Researcher: The target is a GAF domain-containing protein from Comamonadaceae.

Target sequence: MPIPRSLEGLTATVQTDGAAAAIRYLNDGVAHRFTGLYLLENGVMRNLLLYDKAGEIRPTYLAEVPLETSFCQFVLRDGVFTTSDSALDSRLDGHPYQGVMVSYHGVPWQTSNGEIGGTLCHFDLLPLDISDTEFALLQMAAQLLPAHLPAYPAA

Starting minibinder: SPPPALELEVQGRRVRISSLADLPQLAREVAALNPSAEEIEELRRQAERQVQQRDPEARRRLSRMFRIFIALVEMLLELAAAQ

Predicted complex (target, then binder):
Amino acid sequence: MPIPRSLEGLTATVQTDGAAAAIRYLNDGVAHRFTGLYLLENGVMRNLLLYDKAGEIRPTYLAEVPLETSFCQFVLRDGVFTTSDSALDSRLDGHPYQGVMVSYHGVPWQTSNGEIGGTLCHFDLLPLDISDTEFALLQMAAQLLPAHLPAYPAA
Amino acid sequence: SPPPALELEVQGRRVRISSLADLPQLAREVAALNPSAEEIEELRRQAERQVQQRDPEARRRLSRMFRIFIALVEMLLELAAAQ
Repeated sequence: MPIPRSLEGLTATVQTDGAAAAIRYLNDGVAHRFTGLYLLENGVMRNLLLYDKAGEIRPTYLAEVPLETSFCQFVLRDGVFTTSDSALDSRLDGHPYQGVMVSYHGVPWQTSNGEIGGTLCHFDLLPLDISDTEFALLQMAAQLLPAHLPAYPAA
Repeated sequence: SPPPALELEVQGRRVRISSLADLPQLAREVAALNPSAEEIEELRRQAERQVQQRDPEARRRLSRMFRIFIALVEMLLELAAAQ
């Protein structure tokens, strides 16, 4: 059954079923295998939520990713980072994950205090675009989801 | 030289679109004005006039930013109307 693709639908999903359901809701609208929400802690991106279309157990290499080796660094630096094919993206020349993390579409999220919390992203090992509407929905989700995340202990 | 941007106006509020990063905040500000369908169409015409004056790469980038901006505004207006 198709899920309605709207801010209303996303909001209702978060309110009724929580942030993990919202991550799945976002992923259902894109071809990307993964949708993830990451917390920036001490130079490391810690995965708080992940939806994997393949339904596999999250591998350890997605649980914590050093900021400097992830594309999240560009999201946090510039307020956005998107690439439909990193192998063809000269901005990533020399980056160790160019051509490995192939598509990435990411936005930052902020804590309730307005400080940087981390990133919300769609990503895949295949080249993929994101529609304008689904990117807009990702941006709105980054505004909505932080209020529905559980409190996080340090480390 | 300055990066390409759209300089729009609605209800006396000036809106400068130059980055995808700024779009959610700008869309909230515009949606808060509760613009009419006619005012949204005027924003489209303003954007069209400005993108047509740009080289192809700038035109593509600015057009995409504008489409995402309008999608955000419309999402916010639809949510408010559903209340």

Modeller: All structures and binding outcomes here are computational estimates, and none has been measured.

Researcher: Tell me plainly whether the binder edit R67M helps or harms binding, with the starting design as the reference.

Modeller: It harms predicted binding badly. Arg67, on the binder's third helix, lies against the target's Asp132 and forms a salt bridge with it. Methionine is also long but has no charge, and this design cannot be placed reliably on the target, which suggests that the charge pairing matters.

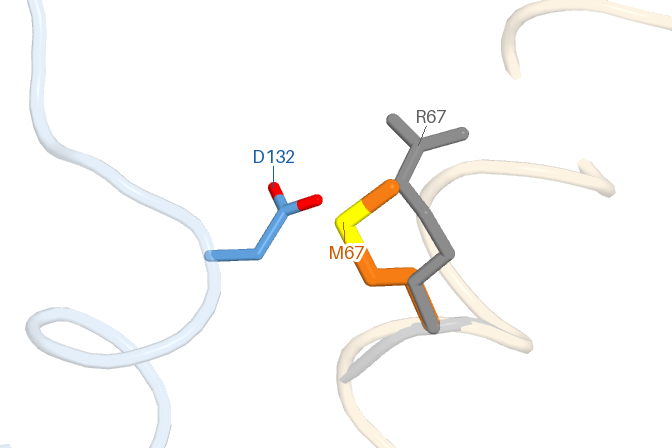
R67M is overlaid on the reference pose, with the old side chain gray, the new one orange and the target's Asp132 blue. Here and below, any dashes link polar atoms that lie close in one sampled model; a bond that most other predictions lack is treated as absent in the text.

Researcher: I'm deciding whether to order R67E. Does it bind better or worse than the reference?

Modeller: Far worse, by prediction. Glutamate replaces the salt bridge to the target's Asp132 with a pairing of negative charges, which probably repel. No dependable binding position emerges.

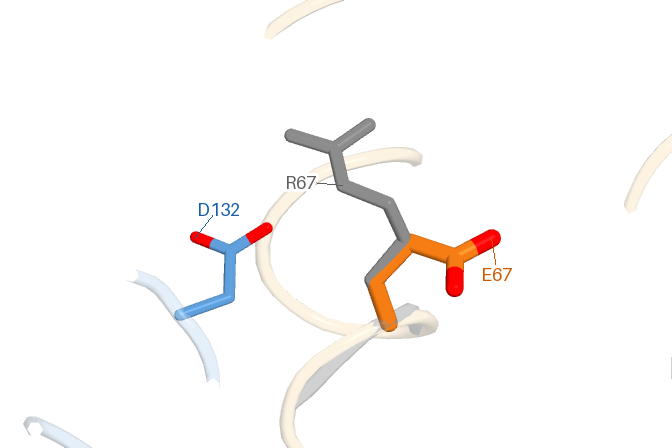
R67E is laid onto the reference pose beside the target's Asp132.

Researcher: True or false: M75F would outperform the reference.

Modeller: False, it is predicted to underperform by a wide margin. Met75, further along the binder's third helix, nestles against the target's Leu7, Ala136 and Leu137. A rigid ring may fit this nonpolar patch less well than a flexible chain, though the modelled complex is too uncertain to show how.

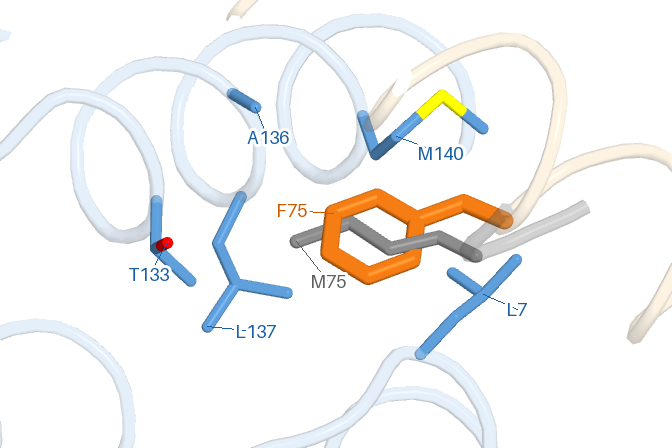
M75F is shown with the target's Leu7, Ala136, Leu137 and Met140.

Researcher: Do A21V and R64H together help or harm?

Modeller: They harm predicted binding greatly. In the reference, the binder's loop residue Ala21 touches the target's Gly79, while Arg64 on the third helix forms a salt bridge with the target's Asp132. The edited binder has no clear placement. Valine may crowd the loop, or the shorter, mostly neutral histidine may lose the bridge; I cannot separate their effects.

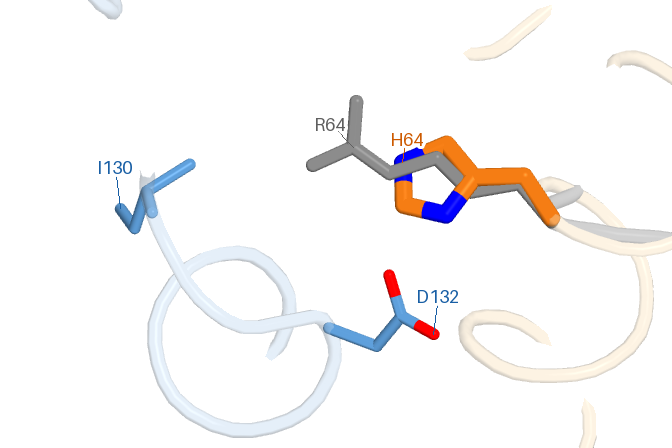
R64H is overlaid on the reference pose near the target's Ile130 and Asp132.

Researcher: Would a design with R28Q and M75F bind better or worse?

Modeller: Worse; computed binding drops sharply. Arg28, on the binder's first helix, only grazes the target's Gln143, whereas glutamine hydrogen-bonds to it. Phe75 keeps methionine's partners and also reaches the target's Met140, but the binder's Leu79 loses contact with the target's Glu8. Since M75F also fares badly alone, the ring is the likelier culprit.

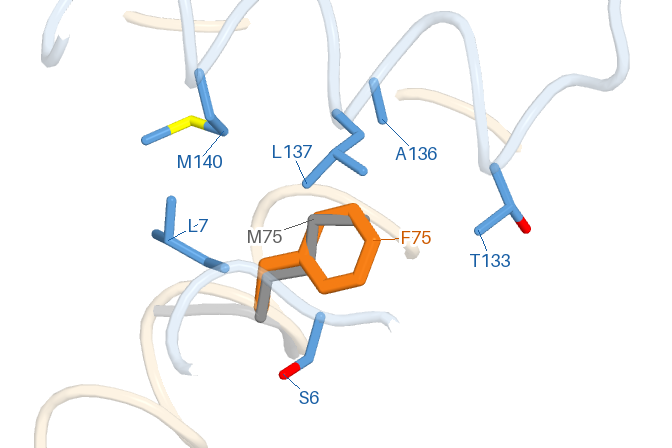
M75F appears among the target's Leu7, Thr133, Ala136, Leu137 and Met140.

Researcher: True or false: D22G with Q52A would outperform the reference.

Modeller: True, it is predicted to, and this design becomes the reference. Position 22 is in a binder loop and position 52 in its second helix, and neither touches the target consistently before or after. The contacts do not explain the gain. Glycine might ease the loop's turn, or alanine might steady the helix, but neither edit is tested alone.

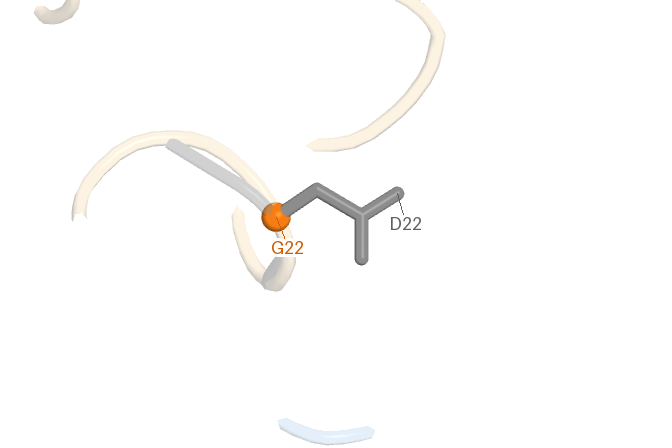
D22G is shown with no target residue close enough to draw.

Researcher: Tell me plainly whether L20S helps or harms.

Modeller: It harms modelled binding severely. The binder's loop residue Leu20 rests against the target's Val80 and Phe135, with a backbone hydrogen bond to Gln139. Serine keeps that bond and the Val80 contact but no longer reaches Phe135. A small polar side chain probably leaves this hydrophobic surface poorly covered.

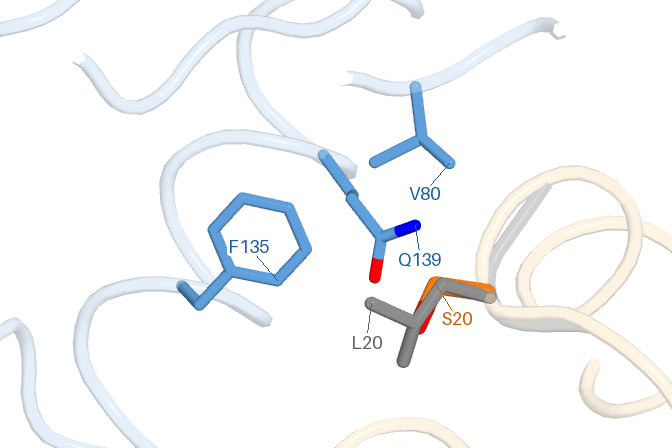
L20S is shown with the target's Val80, Phe135 and Gln139.

Researcher: I'm considering ordering M65A. Better or worse than the reference?

Modeller: Better; predicted binding improves, so M65A joins the reference. Neither methionine nor alanine at this third-helix position makes a lasting target contact. Elsewhere, the binder's Arg64 gains a hydrogen bond to the backbone of the target's Ile130, and the binder's Leu76 now meets the target's Leu7. Removing bulk may let the helix settle more favorably.

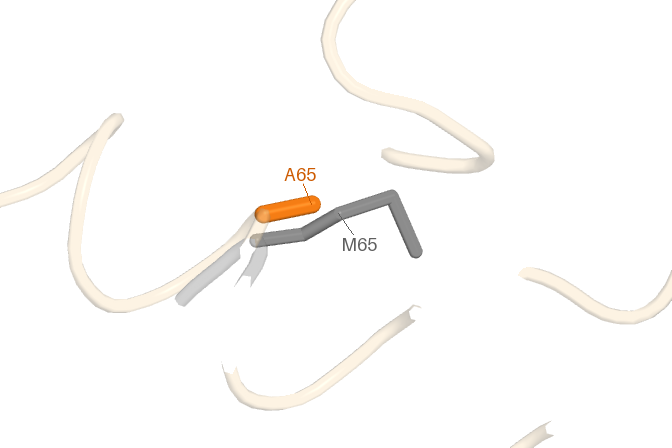
M65A is shown without target residues, as none lies close enough.

Researcher: True or false: R67T would beat the reference.

Modeller: False, it is expected to fall far behind. Threonine is short and neutral, so it presumably cannot replace arginine's packing and salt bridge with the target's Asp132. The binder's position on the target becomes uncertain.

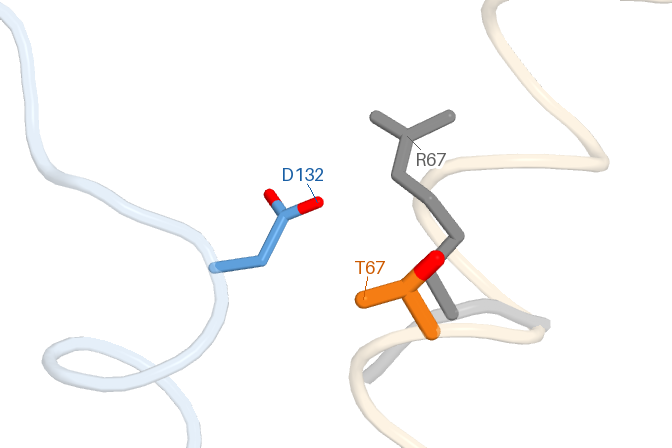
R67T appears beside the target's Asp132.

Researcher: Does L20H help or harm?

Modeller: It harms predicted binding greatly. Like serine, histidine keeps the contact with the target's Val80 and the backbone bond to Gln139, but loses Phe135. The binder's Met75 picks up the target's Thr133 without rescuing the design. A flat, polar ring seems a poor substitute for leucine's branched hydrocarbon.

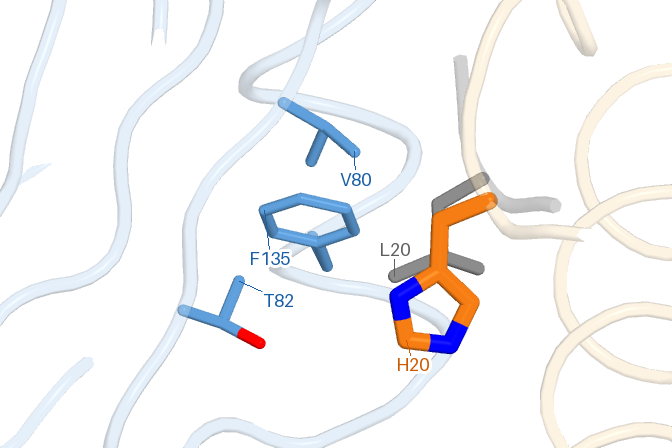
L20H is shown with the target's Val80, Thr82 and Phe135.

Researcher: If I order L20Q, should I expect better or worse binding?

Modeller: Worse; computed binding drops, though less steeply than with serine or histidine. Glutamine preserves leucine's contacts with the target's Val80, Phe135 and Gln139, and the binder's Arg64 adds a salt bridge to the target's Asp129. Reaching Phe135 may soften the loss, but an amide is probably costly to bury against nonpolar neighbors.

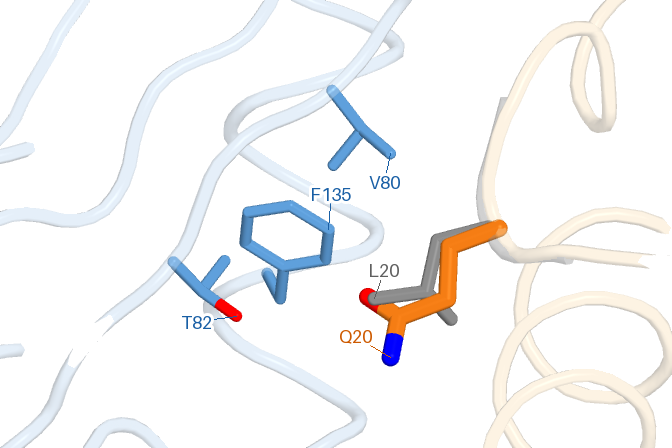
L20Q appears near the target's Val80, Thr82 and Phe135.

Researcher: True or false: M75A with L79I would outperform the reference.

Modeller: False, it is predicted to do far worse. The binder's Ala75 still touches the target's Leu7 but gives up Ala136 and Leu137. One helical turn along, Ile79 keeps leucine's contacts with the target's Leu7 and Glu8. That points toward a gap left by alanine, although the paired edits leave the cause open.

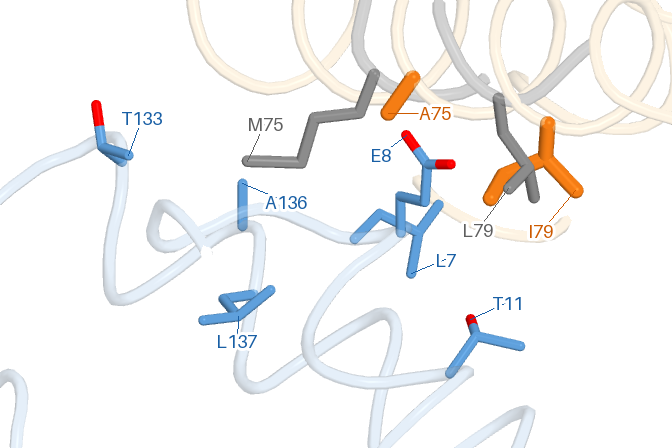
M75A and L79I are shown with the target's Leu7, Glu8, Ala136 and Leu137.

Researcher: Plainly, does M75T help or harm?

Modeller: It harms modelled binding badly, leaving no trustworthy arrangement of the complex. Threonine is probably too short and polar to span the target's Leu7, Ala136 and Leu137 as methionine does. With larger and smaller replacements both faring poorly, this site appears selective about shape.

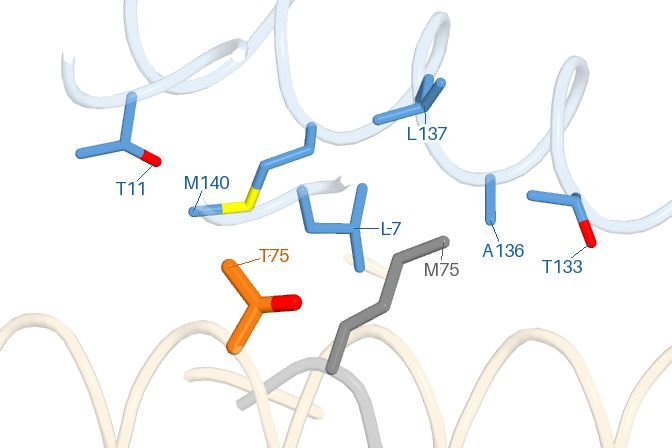
M75T appears among the target's Leu7, Ala136, Leu137 and Met140.

Researcher: I'm deciding about R64Q. Does it bind better or worse?

Modeller: Much worse, by prediction. The reference's Arg64 engages both the target's Asp132 side chain and its Ile130 backbone. Glutamine can donate hydrogen bonds but lacks arginine's charge and reach, which may be why this design finds no convincing binding position.

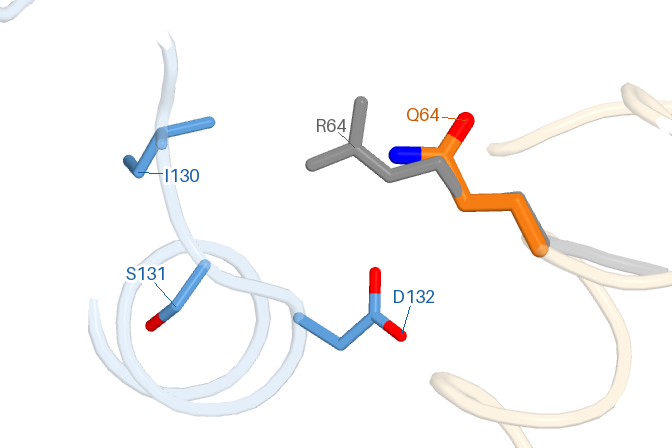
R64Q is shown with the target's Ile130, Ser131 and Asp132.

Researcher: True or false: L76N with L79K would beat the reference.

Modeller: False, it is expected to underperform heavily. Both leucines sit on the binder's third helix against the target's Leu7, and Leu79 also touches the target's Glu8. Lysine could in principle pair with that glutamate, but the complex is too uncertain to read. Lost hydrophobic cover is a plausible cause, with neither edit singled out.

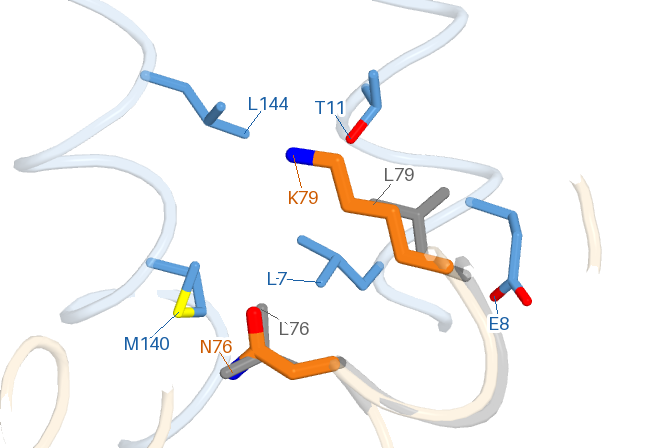
L76N and L79K are overlaid on the reference pose near the target's Leu7, Glu8 and Met140.

Researcher: Tell me whether A71I helps or harms.

Modeller: It helps predicted binding, and this design becomes the reference. Ala71, on the binder's third helix, only brushes the target's Ala136. Isoleucine presses against both Ala136 and Asp132, apparently filling spare room. The binder's Arg67 stops packing against Asp132 but retains its salt bridge.

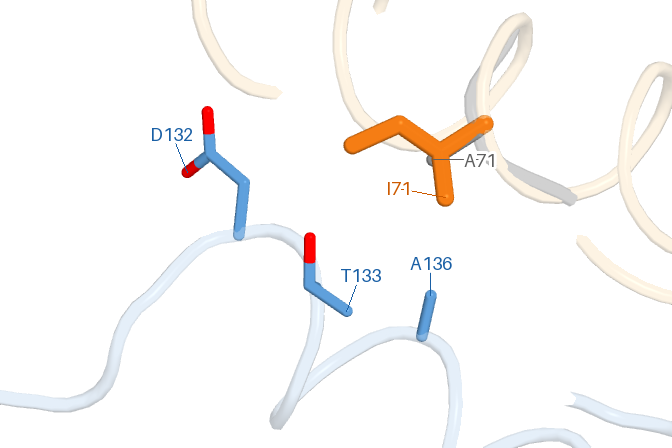
A71I is shown with the target's Asp132, Thr133 and Ala136.

Researcher: Would ordering R13H get me better or worse binding?

Modeller: Neither; predicted binding is about the same, so the reference keeps Arg13. This position on the binder's second strand has no persistent target contact with either side chain, which probably explains the tie.

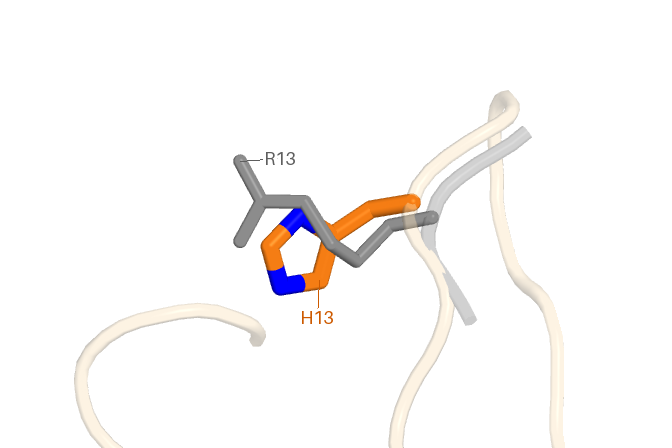
R13H is shown with no target residue near enough to include.

Researcher: True or false: R67E would outperform the reference now that it includes A71I.

Modeller: False, it is again predicted to do far worse. This time the complex can be read: the binder's Glu67 scarcely meets the target's Asp132, and the salt bridge is gone. Added packing nearby does not seem to replace the positive charge.

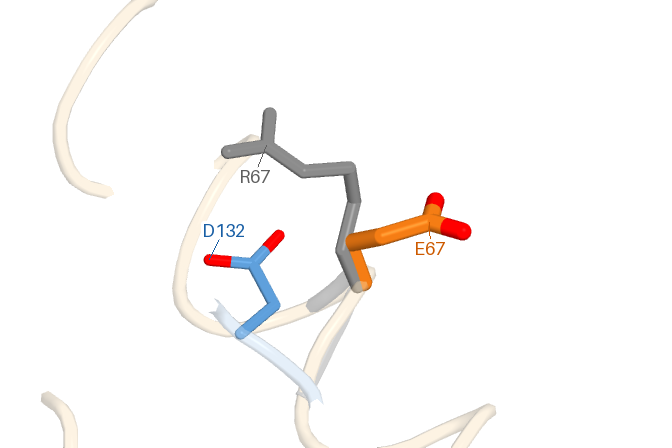
R67E appears beside the target's Asp132.

Researcher: Do P24G and L79A together help or harm?

Modeller: They harm computed binding greatly. Pro24, on the binder's first helix, leans on the target's Gln139 and Gln143; glycine offers only a backbone hydrogen bond to Gln139. The binder's Ala79 keeps the target's Leu7 but loses Glu8, and the binder's Met75 slips off Leu7. Binder residues Arg28, Ile71 and Leu76 gain contacts with the target's Gln143, Thr133 and Met140, respectively, without compensating. Lost packing or added flexibility could be responsible, and neither edit is isolated.

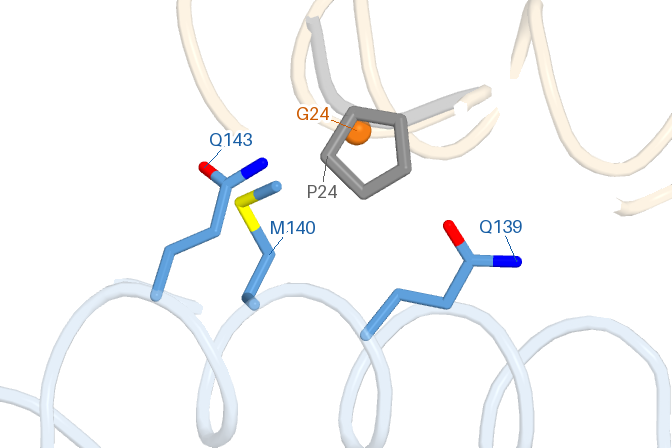
P24G is shown with the target's Gln139, Met140 and Gln143.

Researcher: Which design is best overall?

Modeller: The one carrying D22G, Q52A, M65A and A71I, which is predicted to bind far better than the start, with a confidently modelled interface.

Final sequence: SPPPALELEVQGRRVRISSLAGLPQLAREVAALNPSAEEIEELRRQAERQVAQRDPEARRRLSRAFRIFIILVEMLLELAAAQ

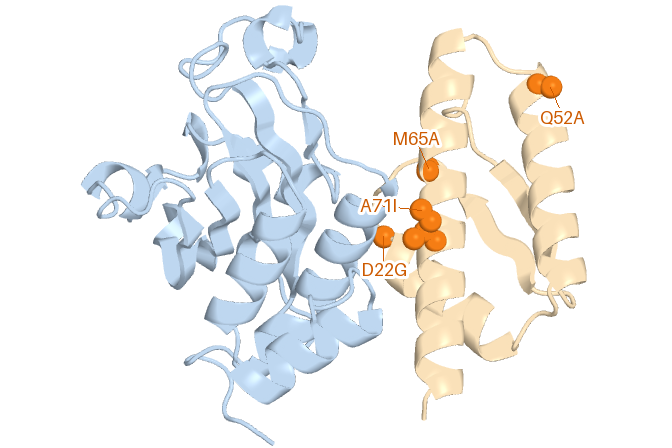
The final complex shows the target in pale blue and the binder in pale orange, with side chains that differ from the start as orange spheres.

Researcher: What does this target want from a binder?

Modeller: The predictions favor arginines at binder positions 64 and 67, both paired with the target's Asp132. They also favor a hydrophobic helix face: the binder's Ile68, Ile71 and Leu72 around the target's Ala136, flexible Met75 across the target's Leu7, Ala136 and Leu137, and Leu76 and Leu79 against that same Leu7. Positions 68 and 72 go unedited, and 76 and 79 change only in paired edits, so their preferences are less certain.

Outside that helix, they favor the binder's Leu20 over the target's Val80 and Phe135 and, more tentatively, keeping the binder's Ala21 and Pro24. They disfavor neutralizing or reversing the arginines' charge, making position 20 polar, and putting a ring or a short side chain at 75. Predicted gains come from enlarging the side chain at 71 and from trimming some that have no stable contact with the target.